Mutating a nanobody against a CARD domain-containing protein

The target is a CARD domain-containing protein from Aquificota.

Target sequence: MLRDENLKALAREKFHHFKTLEKKHQELDDIIDKMEKKRVLTPQEEVELEKLKKERLRLRDEMLLLMKKAKEESEK

Starting nanobody, numbered sequentially rather than by an antibody scheme: QLQLVESGGGLVQAGGSMRLSCAASGTGSIAGYGWHRQAPGKQRELVAKIIYSYAKYDDSVKGRFTISRDNTKNTVYLQMNSLKVEDTAVYYCAAILRPFEPWTYWGQGTQVTVSS

A model of the two together, with the target as the first chain:
């Protein structure tokens, strides 16, 4: 995680969209954490939590893709 | 596929209160709503959003505005208290069918005018 901070900084510099993804990812983490701390979730809340976790994964994959692209461009 | 209709705008004195409503009709399960505003000569800005039951506010309205939703009516509300002249704007309702996607569906807007 900490060694990714340099690569995140490079991705922020190369891709304006990366900061937006980071903010969305952090907001999703906050919501998911709050929901997982509830003692009981309704069936509807369980479905909502699953959808939020899928979105978090999608954002993480997109962020990792941009980080990989930033590294490849810096190595040219 | 979704139509959004805002209501409740108008003229109010500074320090007053106003409640905006936005009714959604059409197909699809709504993950979230947003209230946005655009003052003359300024860019449209997000004021408050609610994703499922999670609400978030712009710092300029925190503590004064409250977003809520009634899923049985497919309606979102914005309760605006302690209104300031700076809150004068056209207020737009927006909706998304999946969390954290770009705002896809928009209402036509309702004018809120706060007089001193």
């Amino acid at each position: 995680m900490l060694r990714d901070e340099n690569l995140k900084a490079l991705a922020r510099e190369k891709f304006h969209h990366f900061k937006t993804l980071e903010k969305k990812h952090q907001e999703l983490d906050d919501i998911i954490d709050k929901m997982e701390k509830k003692r009981v979730l309704t069936p509807q809340e369980e479905v909502e939590l699953e959808k939020l976790k899928k979105e978090r994964l999608r954002l993480r994959d997109e962020m990792l893709l941009l980080m990989k692209k930033a590294k490849e461009e810096s190595e040219k | 596929q979704l139509q959004l209709v805002e209501s409740g705008g108008g003229l109010v004195q500074a320090g007053g209160s106003m409640r905006l409503s936005c009714a959604a009709s059409g197909t699809g399960s709504i993950a979230g709503y947003g209230w946005h505003r655009q003052a003359p000569g300024k860019q449209r800005e997000l004021v408050a959003k609610i994703i499922y039951s999670y609400a978030k506010y712009d710092d300029s309205v925190k503590g004064r505005f409250t977003i809520s939703r009634d899923n049985t009516k497919n309606t979102v509300y914005l309760q605006m208290n302690s209104l300031k002249v700076e809150d004068t704007a056209v207020y737009y309702c927006a909706a998304i069918l999946r969390p954290f996607e770009p705002w896809t569906y928009w209402g036509q807007g309702t004018q809120v005018t706060v007089s001193s």

Nothing here is measured: every structure and every effect on binding is a computed prediction.

Mutant 1. The mutation p.Lys49Asn replaces a lysine in the binder's CDR2 that forms a salt bridge with target Glu27. Once it is made, the binder is predicted to grip the target more tightly than the starting design does. Asn49 hydrogen-bonds to the same glutamate, and binder Phe100 gains contact with target Leu52. The shorter, neutral side chain may keep a polar link while letting CDR3 settle closer. This mutant becomes the template, the best design so far, on which further mutations are made.

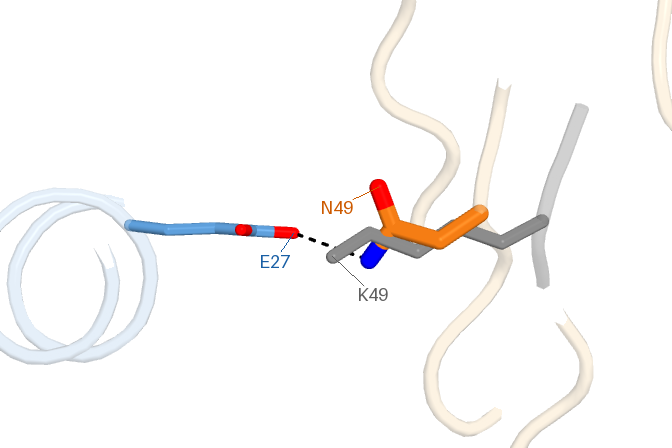
The mutation p.Lys49Asn, with the old side chain in gray, the new one in orange and target Glu27 in blue. In every panel, a dashed line is a polar contact in that particular model; some don't hold up in repeat predictions, and the text doesn't count them.

Mutant 2. In CDR3, p.Phe100Tyr/p.Pro102Gln changes two binder residues. Phe100 makes a backbone hydrogen bond to target Lys24 and lies against target Lys24, Glu27, Leu28, Ile31 and Leu52, while Pro102 only grazes Lys24. Incorporating the pair is predicted to reduce affinity sharply. No reliable bound arrangement emerges, so new contacts cannot be read. An added hydroxyl may suit this partly hydrophobic patch poorly, or losing proline may loosen the loop. The template is unchanged.

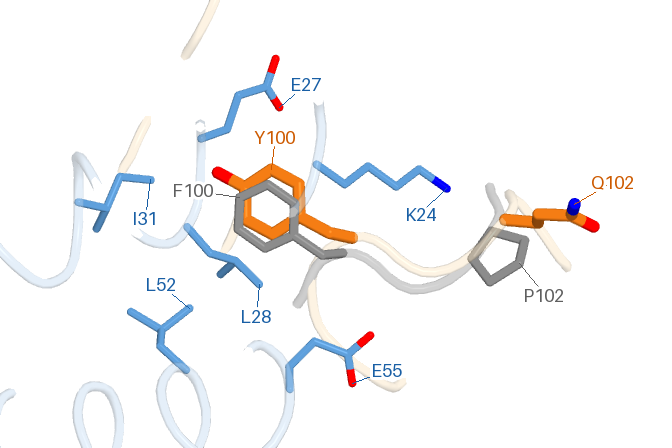
The mutations p.Phe100Tyr/p.Pro102Gln with target Lys24, Glu27, Leu28, Ile31, Leu52 and Glu55.

Mutant 3. The combination p.Asn49Tyr/p.Tyr54Phe/p.Pro99Asp spans CDR2 and CDR3. In the template, Asn49 hydrogen-bonds to target Glu27, Tyr54 rests on target Ile31, Lys34 and Met35, and Pro99 meets target Leu52. In the prediction, these mutations greatly weaken binding and are dropped. The binder's placement becomes uncertain. Crowding at position 49, a missing hydroxyl at 54 and a charge beside the target's leucine are all plausible causes, but none is isolated.

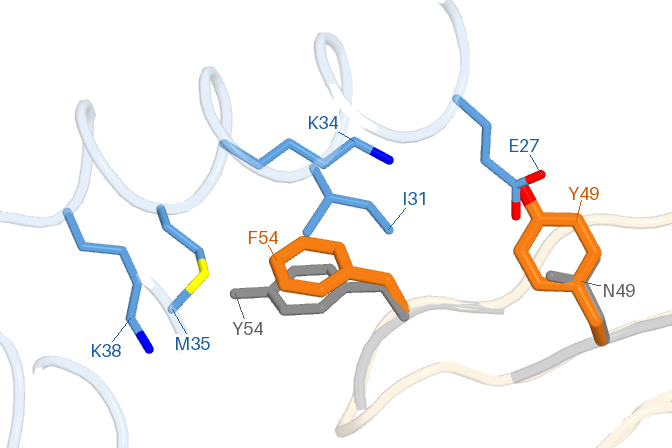
The mutations p.Asn49Tyr/p.Tyr54Phe overlaid on the template's pose, with target Glu27, Ile31, Lys34, Met35 and Lys38.

Mutant 4. Two CDR3 prolines change in p.Pro99Phe/p.Pro102Leu. The first sits against target Leu52, and the second brushes target Lys24. According to the structural model, the pair strongly decreases binding, so both prolines stay. The mutant has no well-defined position on the target. Proline restricts the backbone, and larger hydrophobic side chains may be unable to make up for a less constrained loop.

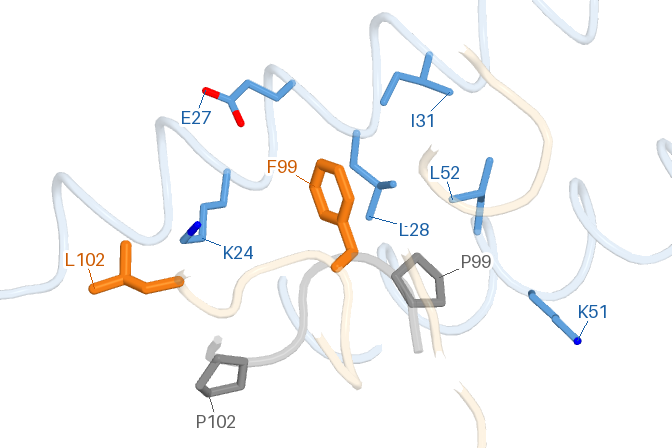
The mutations p.Pro99Phe/p.Pro102Leu with target Lys24, Glu27, Leu28, Ile31, Lys51 and Leu52.

Mutant 5. On its own, p.Phe100Gly removes the binder ring that covers target Lys24, Glu27, Leu28, Ile31 and Leu52. The predicted outcome is a large loss of affinity. The modelled complex is too uncertain to assign contacts. In this template, the loop probably depends on the ring's hydrophobic packing or cannot tolerate glycine's flexibility. The mutation is not kept.

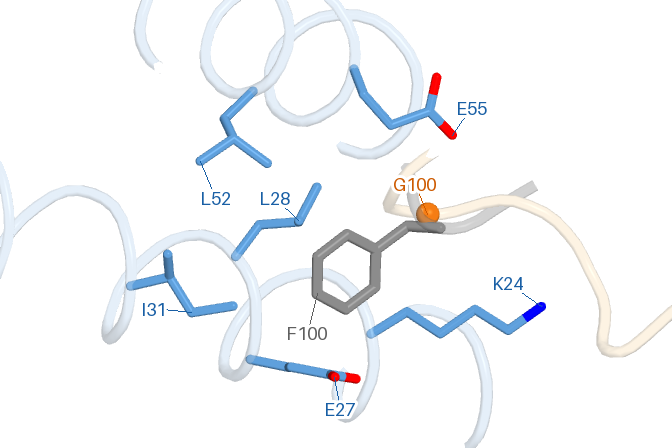
The mutation p.Phe100Gly with target Lys24, Glu27, Leu28, Ile31, Leu52 and Glu55.

Mutant 6. The mutation p.Tyr33Met alters a binder residue that has no consistent contact with the target. This change within CDR1 is predicted to disfavor binding heavily, and Tyr33 stays. No dependable docking is found, and the contacts do not explain why. The tyrosine may support the binding loops from within the nanobody in a way that flexible methionine cannot.

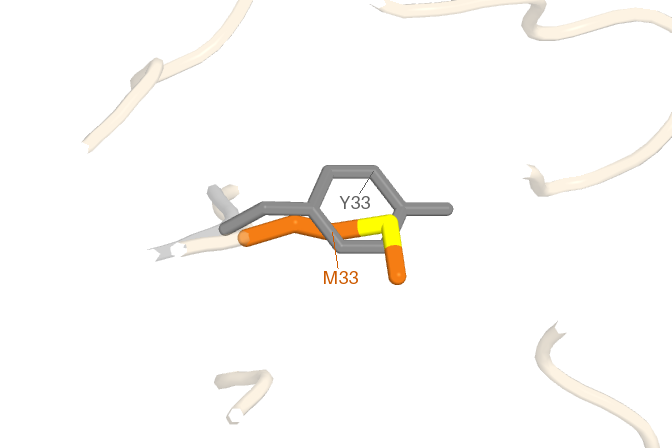
The mutation p.Tyr33Met, with no target residue close enough to draw.

Mutant 7. The set p.Asn49Lys/p.Phe100Gly/p.Thr104Pro replaces the asparagine bonded to target Glu27, the ring lying across target Leu28, Ile31 and their neighbors, and a CDR3 threonine without steady target contact. With these made, the binder is expected to hold the target more tightly than the template does. Lys49 restores the salt bridge to target Glu27, and Gly100 keeps the backbone hydrogen bond to target Lys24. Binder Ile51 now reaches target Ile31, while binder Lys56 stops packing against target Glu27. Since glycine alone fares badly in mutant 5, its effect evidently depends on Lys49, Pro104 or both; perhaps proline steadies the loop. All three mutations enter the template.

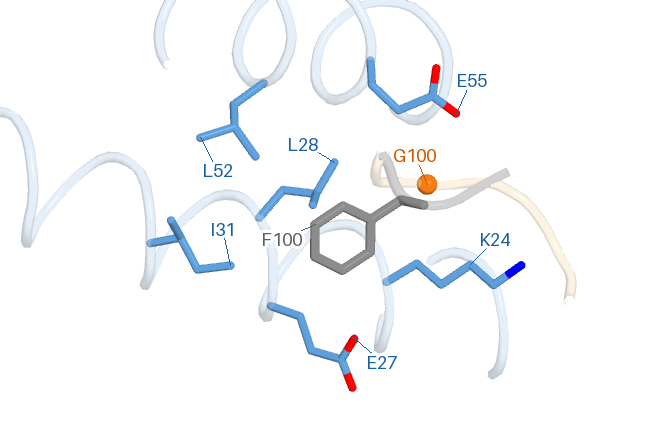
The p.Phe100Gly site in this mutant, with target Lys24, Glu27, Leu28, Ile31, Leu52 and Glu55.

Mutant 8. The mutations p.Arg98Glu/p.Gly100Tyr/p.Glu101His all fall in CDR3. Arg98 pairs with target Glu55 but lies near the like charge of target Arg58, Gly100 bonds through its backbone to target Lys24, and Glu101 skims target Lys24 and Glu55. Incorporating them is predicted to reduce affinity greatly. Glu98 forms a salt bridge with target Lys51, and Tyr100 lies against target Lys24, Glu27, Leu28, Ile31 and Glu55. His101 makes no lasting contact, and binder Ile51 leaves target Ile31. The ring may displace CDR2, though the mutations cannot be separated. New contacts need not mean a better fit, and the template stands.

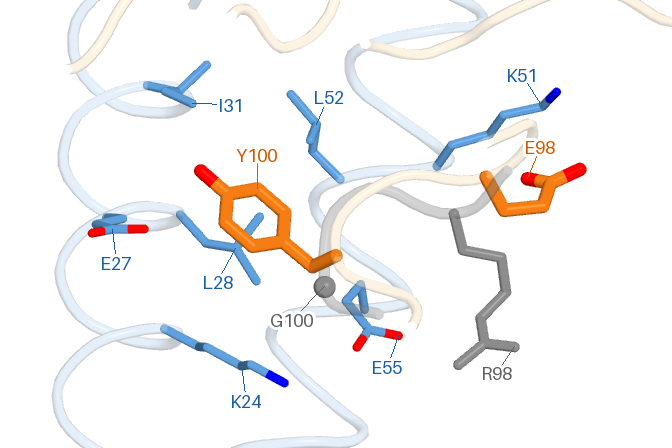
The mutations p.Arg98Glu/p.Gly100Tyr with target Lys24, Glu27, Leu28, Ile31, Lys51, Leu52 and Glu55.

Mutant 9. In CDR2, p.Tyr52Met replaces the binder tyrosine that rests on target Glu48 and Leu52. The mutation severely weakens predicted binding and is discarded. The model cannot place the binder with any certainty. Methionine is hydrophobic, so the site probably needs something more specific, such as tyrosine's flat ring or its hydroxyl.

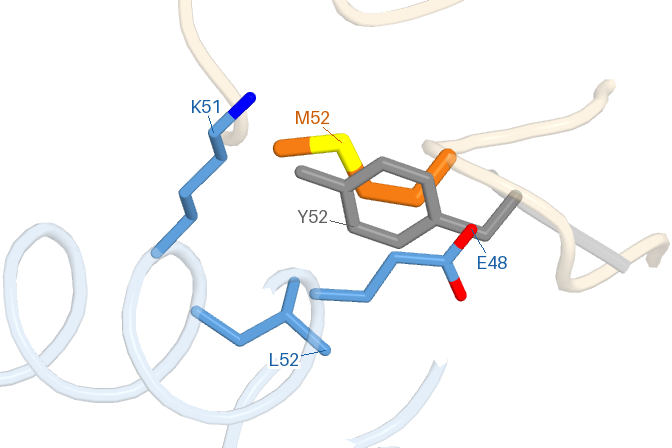
The mutation p.Tyr52Met with target Glu48, Lys51 and Leu52.

Mutant 10. With p.Tyr52Leu/p.Arg98Phe/p.Pro99Gly, the same tyrosine changes alongside the arginine paired with target Glu55 and the proline lying on target Leu52 and Glu55. According to the structural model, binding decreases steeply. No trustworthy interface remains to inspect. Losing the tyrosine's packing, the arginine's charge or the proline's rigidity could each contribute, and the template keeps all three.

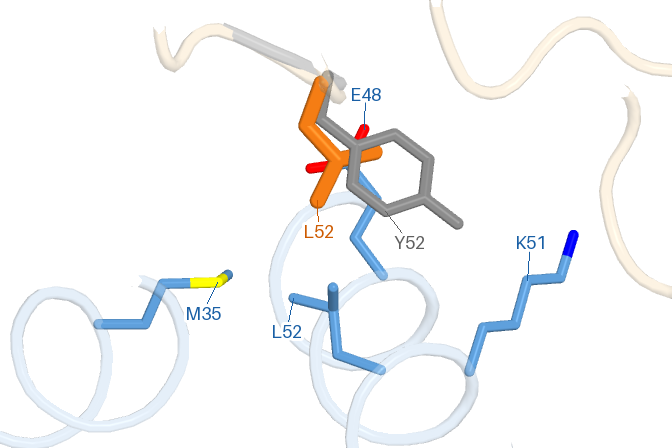
The mutation p.Tyr52Leu overlaid on the template's pose, with target Met35, Glu48, Lys51 and Leu52.

Mutant 11. The mutation p.Tyr52Gln puts a polar amide where the binder's ring meets target Glu48 and Leu52. The predicted outcome is a large drop in affinity, and the binding geometry is left unresolved. Neither a hydrophobic chain nor a hydrogen-bonding one substitutes for Tyr52, which suggests that its broad aromatic surface matters. The tyrosine stays.

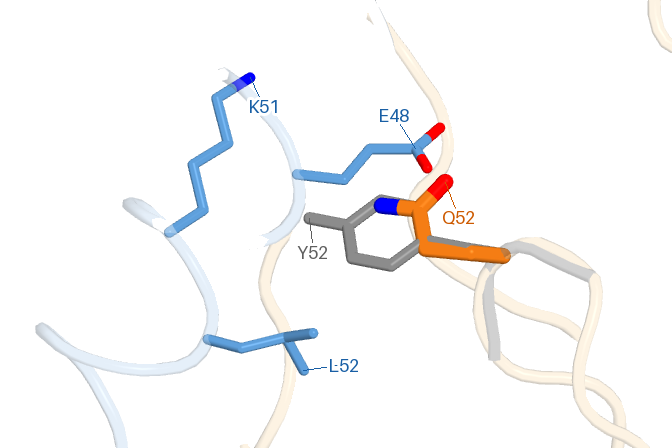
The mutation p.Tyr52Gln overlaid on the template's pose, with target Glu48, Lys51 and Leu52.

Mutant 12. In p.Gly100His, a side chain is added to the binder residue whose backbone bonds to target Lys24. This change within CDR3 is predicted to disfavor binding strongly. His100 keeps the bond and also leans on that lysine, so lost contacts do not explain the result. The current loop may need glycine's small size or unusual backbone angles, which would also fit mutant 8. Gly100 is retained.

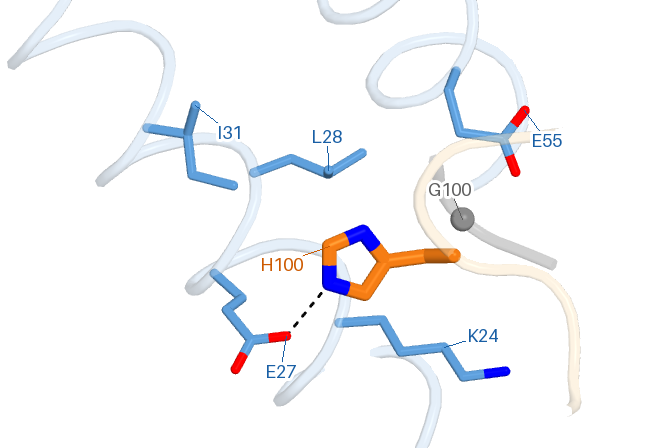
The mutation p.Gly100His with target Lys24, Glu27, Leu28, Ile31 and Glu55.

Mutant 13. The mutation p.Arg98Asp reverses the charge of the binder residue that pairs with target Glu55 near target Arg58. Once it is made, the binder is predicted to grip about as tightly as the template does. Asp98 has no steady partner on the target. Attraction and repulsion disappear together and may roughly cancel. The template keeps Arg98.

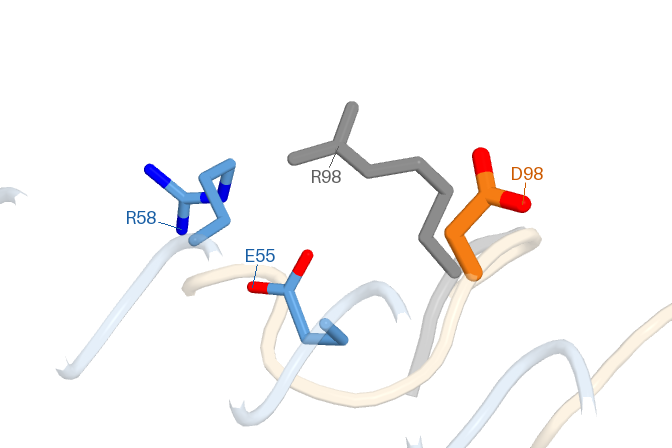
The mutation p.Arg98Asp with target Glu55 and Arg58.

Mutant 14. In CDR3, p.Trp103Phe shrinks an aromatic residue that has no regular contact with the target. Incorporating it is predicted to boost affinity. Phe103 makes no steady contact either, but binder Lys49 and Ile51 now pack against target Glu27, with Lys49 also nearing the like charge of target Lys24. The benefit is probably indirect, with a smaller ring letting CDR2 sit closer. Phe103 joins the template.

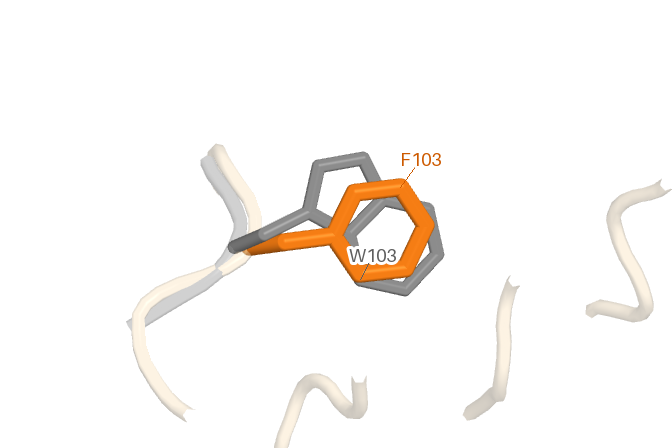
The mutation p.Trp103Phe, with no target residue near enough to show.

Mutant 15. The set p.Ser29Thr/p.Gly32Gln/p.Pro102Glu changes two CDR1 residues without steady target contacts and the CDR3 proline that grazes target Lys24. It weakens predicted binding. Glu102 gains a salt bridge to that lysine, while Thr29 and Gln32 find no partner. Binder Glu101 loses a backbone hydrogen bond to target Lys24, and binder Lys49 draws away from Lys24 and stops packing against target Glu27. Losing proline or enlarging CDR1 may cost more than an exposed salt bridge returns. None of these is kept.

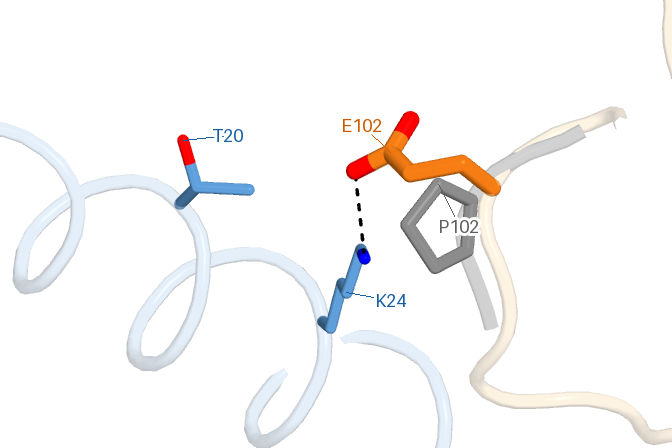
The mutation p.Pro102Glu with target Thr20 and Lys24.

Mutant 16. In p.Ser53Gly/p.Gly100Phe, the CDR2 serine has no consistent target contact, and the CDR3 glycine by now only brushes target Lys24, Leu28, Arg58 and Leu59. According to the structural model, the pair greatly decreases binding, and the template stands. No convincing complex is found. The remodelled loop may no longer accommodate its original ring, in line with mutants 8 and 12, although added flexibility at position 53 could also be responsible.

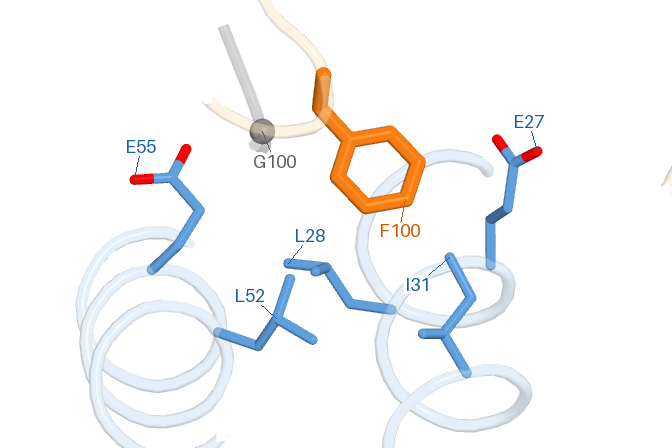
The mutation p.Gly100Phe with target Glu27, Leu28, Ile31, Leu52 and Glu55.

Mutant 17. The mutation p.Glu101Trp replaces the CDR3 glutamate that has a backbone hydrogen bond to target Lys24. The predicted outcome is a loss of affinity. Trp101 lacks that bond and makes only glancing contact with target Lys24 and Arg58. An acidic residue plausibly suits these positive neighbors better than a bulky ring with little to rest on. Glu101 stays.

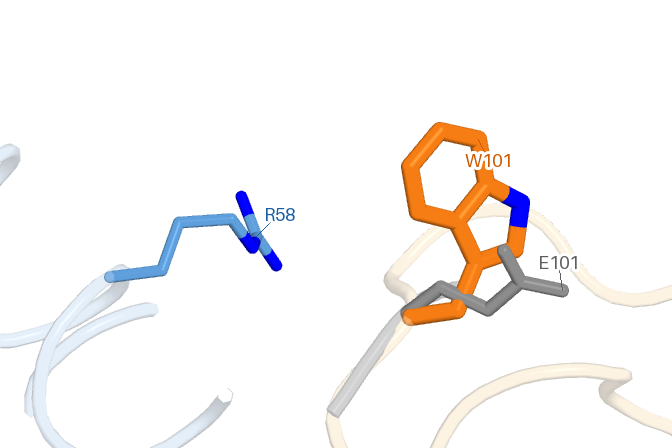
The mutation p.Glu101Trp with target Arg58.

Mutant 18. The pair p.Gly32Ser/p.Ile96Ala changes one residue in CDR1 and one in CDR3, neither in steady contact with the target. These changes within the binding loops are predicted to favor binding. Neither new residue engages the target. Binder Lys49 moves away from the like charge of target Lys24 but loses its packing against target Glu27, and binder Glu101 loses its backbone bond to Lys24. The same shifts occur in mutant 15, so they do not explain the gain, which may come from the loops' internal packing. Both mutations are kept, and neither can be credited alone.

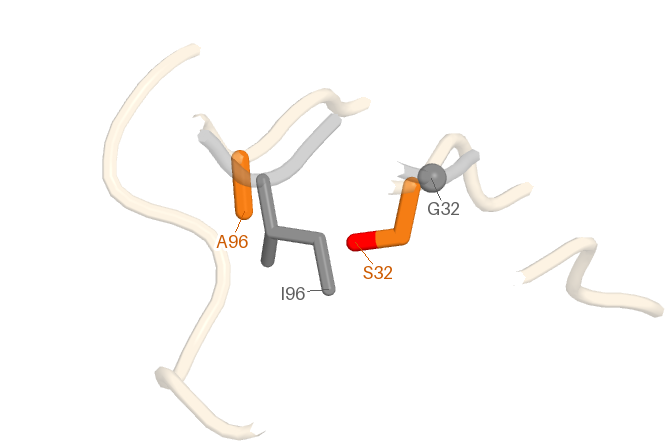
The mutations p.Gly32Ser/p.Ile96Ala, with no target residue close enough to draw.

The best design overall is mutant 18, which is confidently modelled and predicted to bind far better than the start. It carries p.Gly32Ser/p.Ile96Ala/p.Phe100Gly/p.Trp103Phe/p.Thr104Pro, with position 49 back at its original lysine.

Final sequence: QLQLVESGGGLVQAGGSMRLSCAASGTGSIASYGWHRQAPGKQRELVAKIIYSYAKYDDSVKGRFTISRDNTKNTVYLQMNSLKVEDTAVYYCAAALRPGEPFPYWGQGTQVTVSS

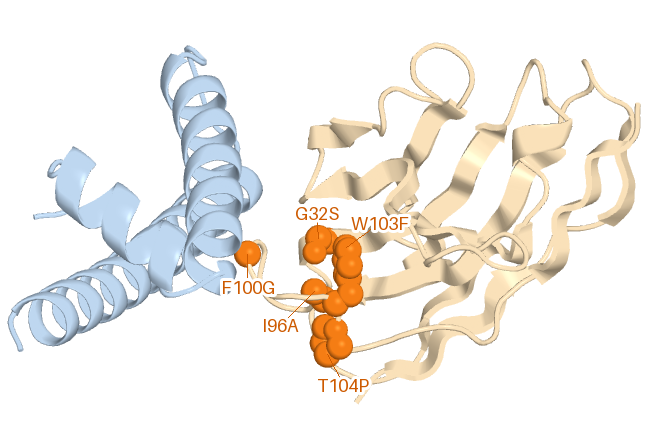
The whole final complex, with the target in pale blue, the binder in pale orange and side chains that differ from the start as orange spheres.

The predictions favor a binder that covers the hydrophobic residues on the target's helices and complements the charges around them. CDR2 carries much of the interface. Lys49 and Lys56 form salt bridges with target Glu27, although asparagine also serves at 49 alongside Phe100. Hydrophobic Ile51 rests on target Glu27 and Ile31, and aromatic Tyr54 on target Ile31, Lys34 and Met35. Tyr52, against target Glu48 and Leu52, tolerates none of the non-aromatic replacements tried. In CDR3, Pro99 fits against target Leu52 and Glu55, whereas the salt bridge from Arg98 to target Glu55 appears dispensable.

Around these contacts, the predictions favor binder Tyr33, glutamate at 101, phenylalanine over tryptophan at 103, Ser32 together with Ala96, and glycine at 100 when Lys49 and Pro104 accompany it. They argue against a ring at 100 in that setting, and against replacing Pro99 or Pro102, though those prolines change only in combination with other residues. Most retained mutations make no steady contact with the target, which suggests that shaping the loops matters more here than adding contacts.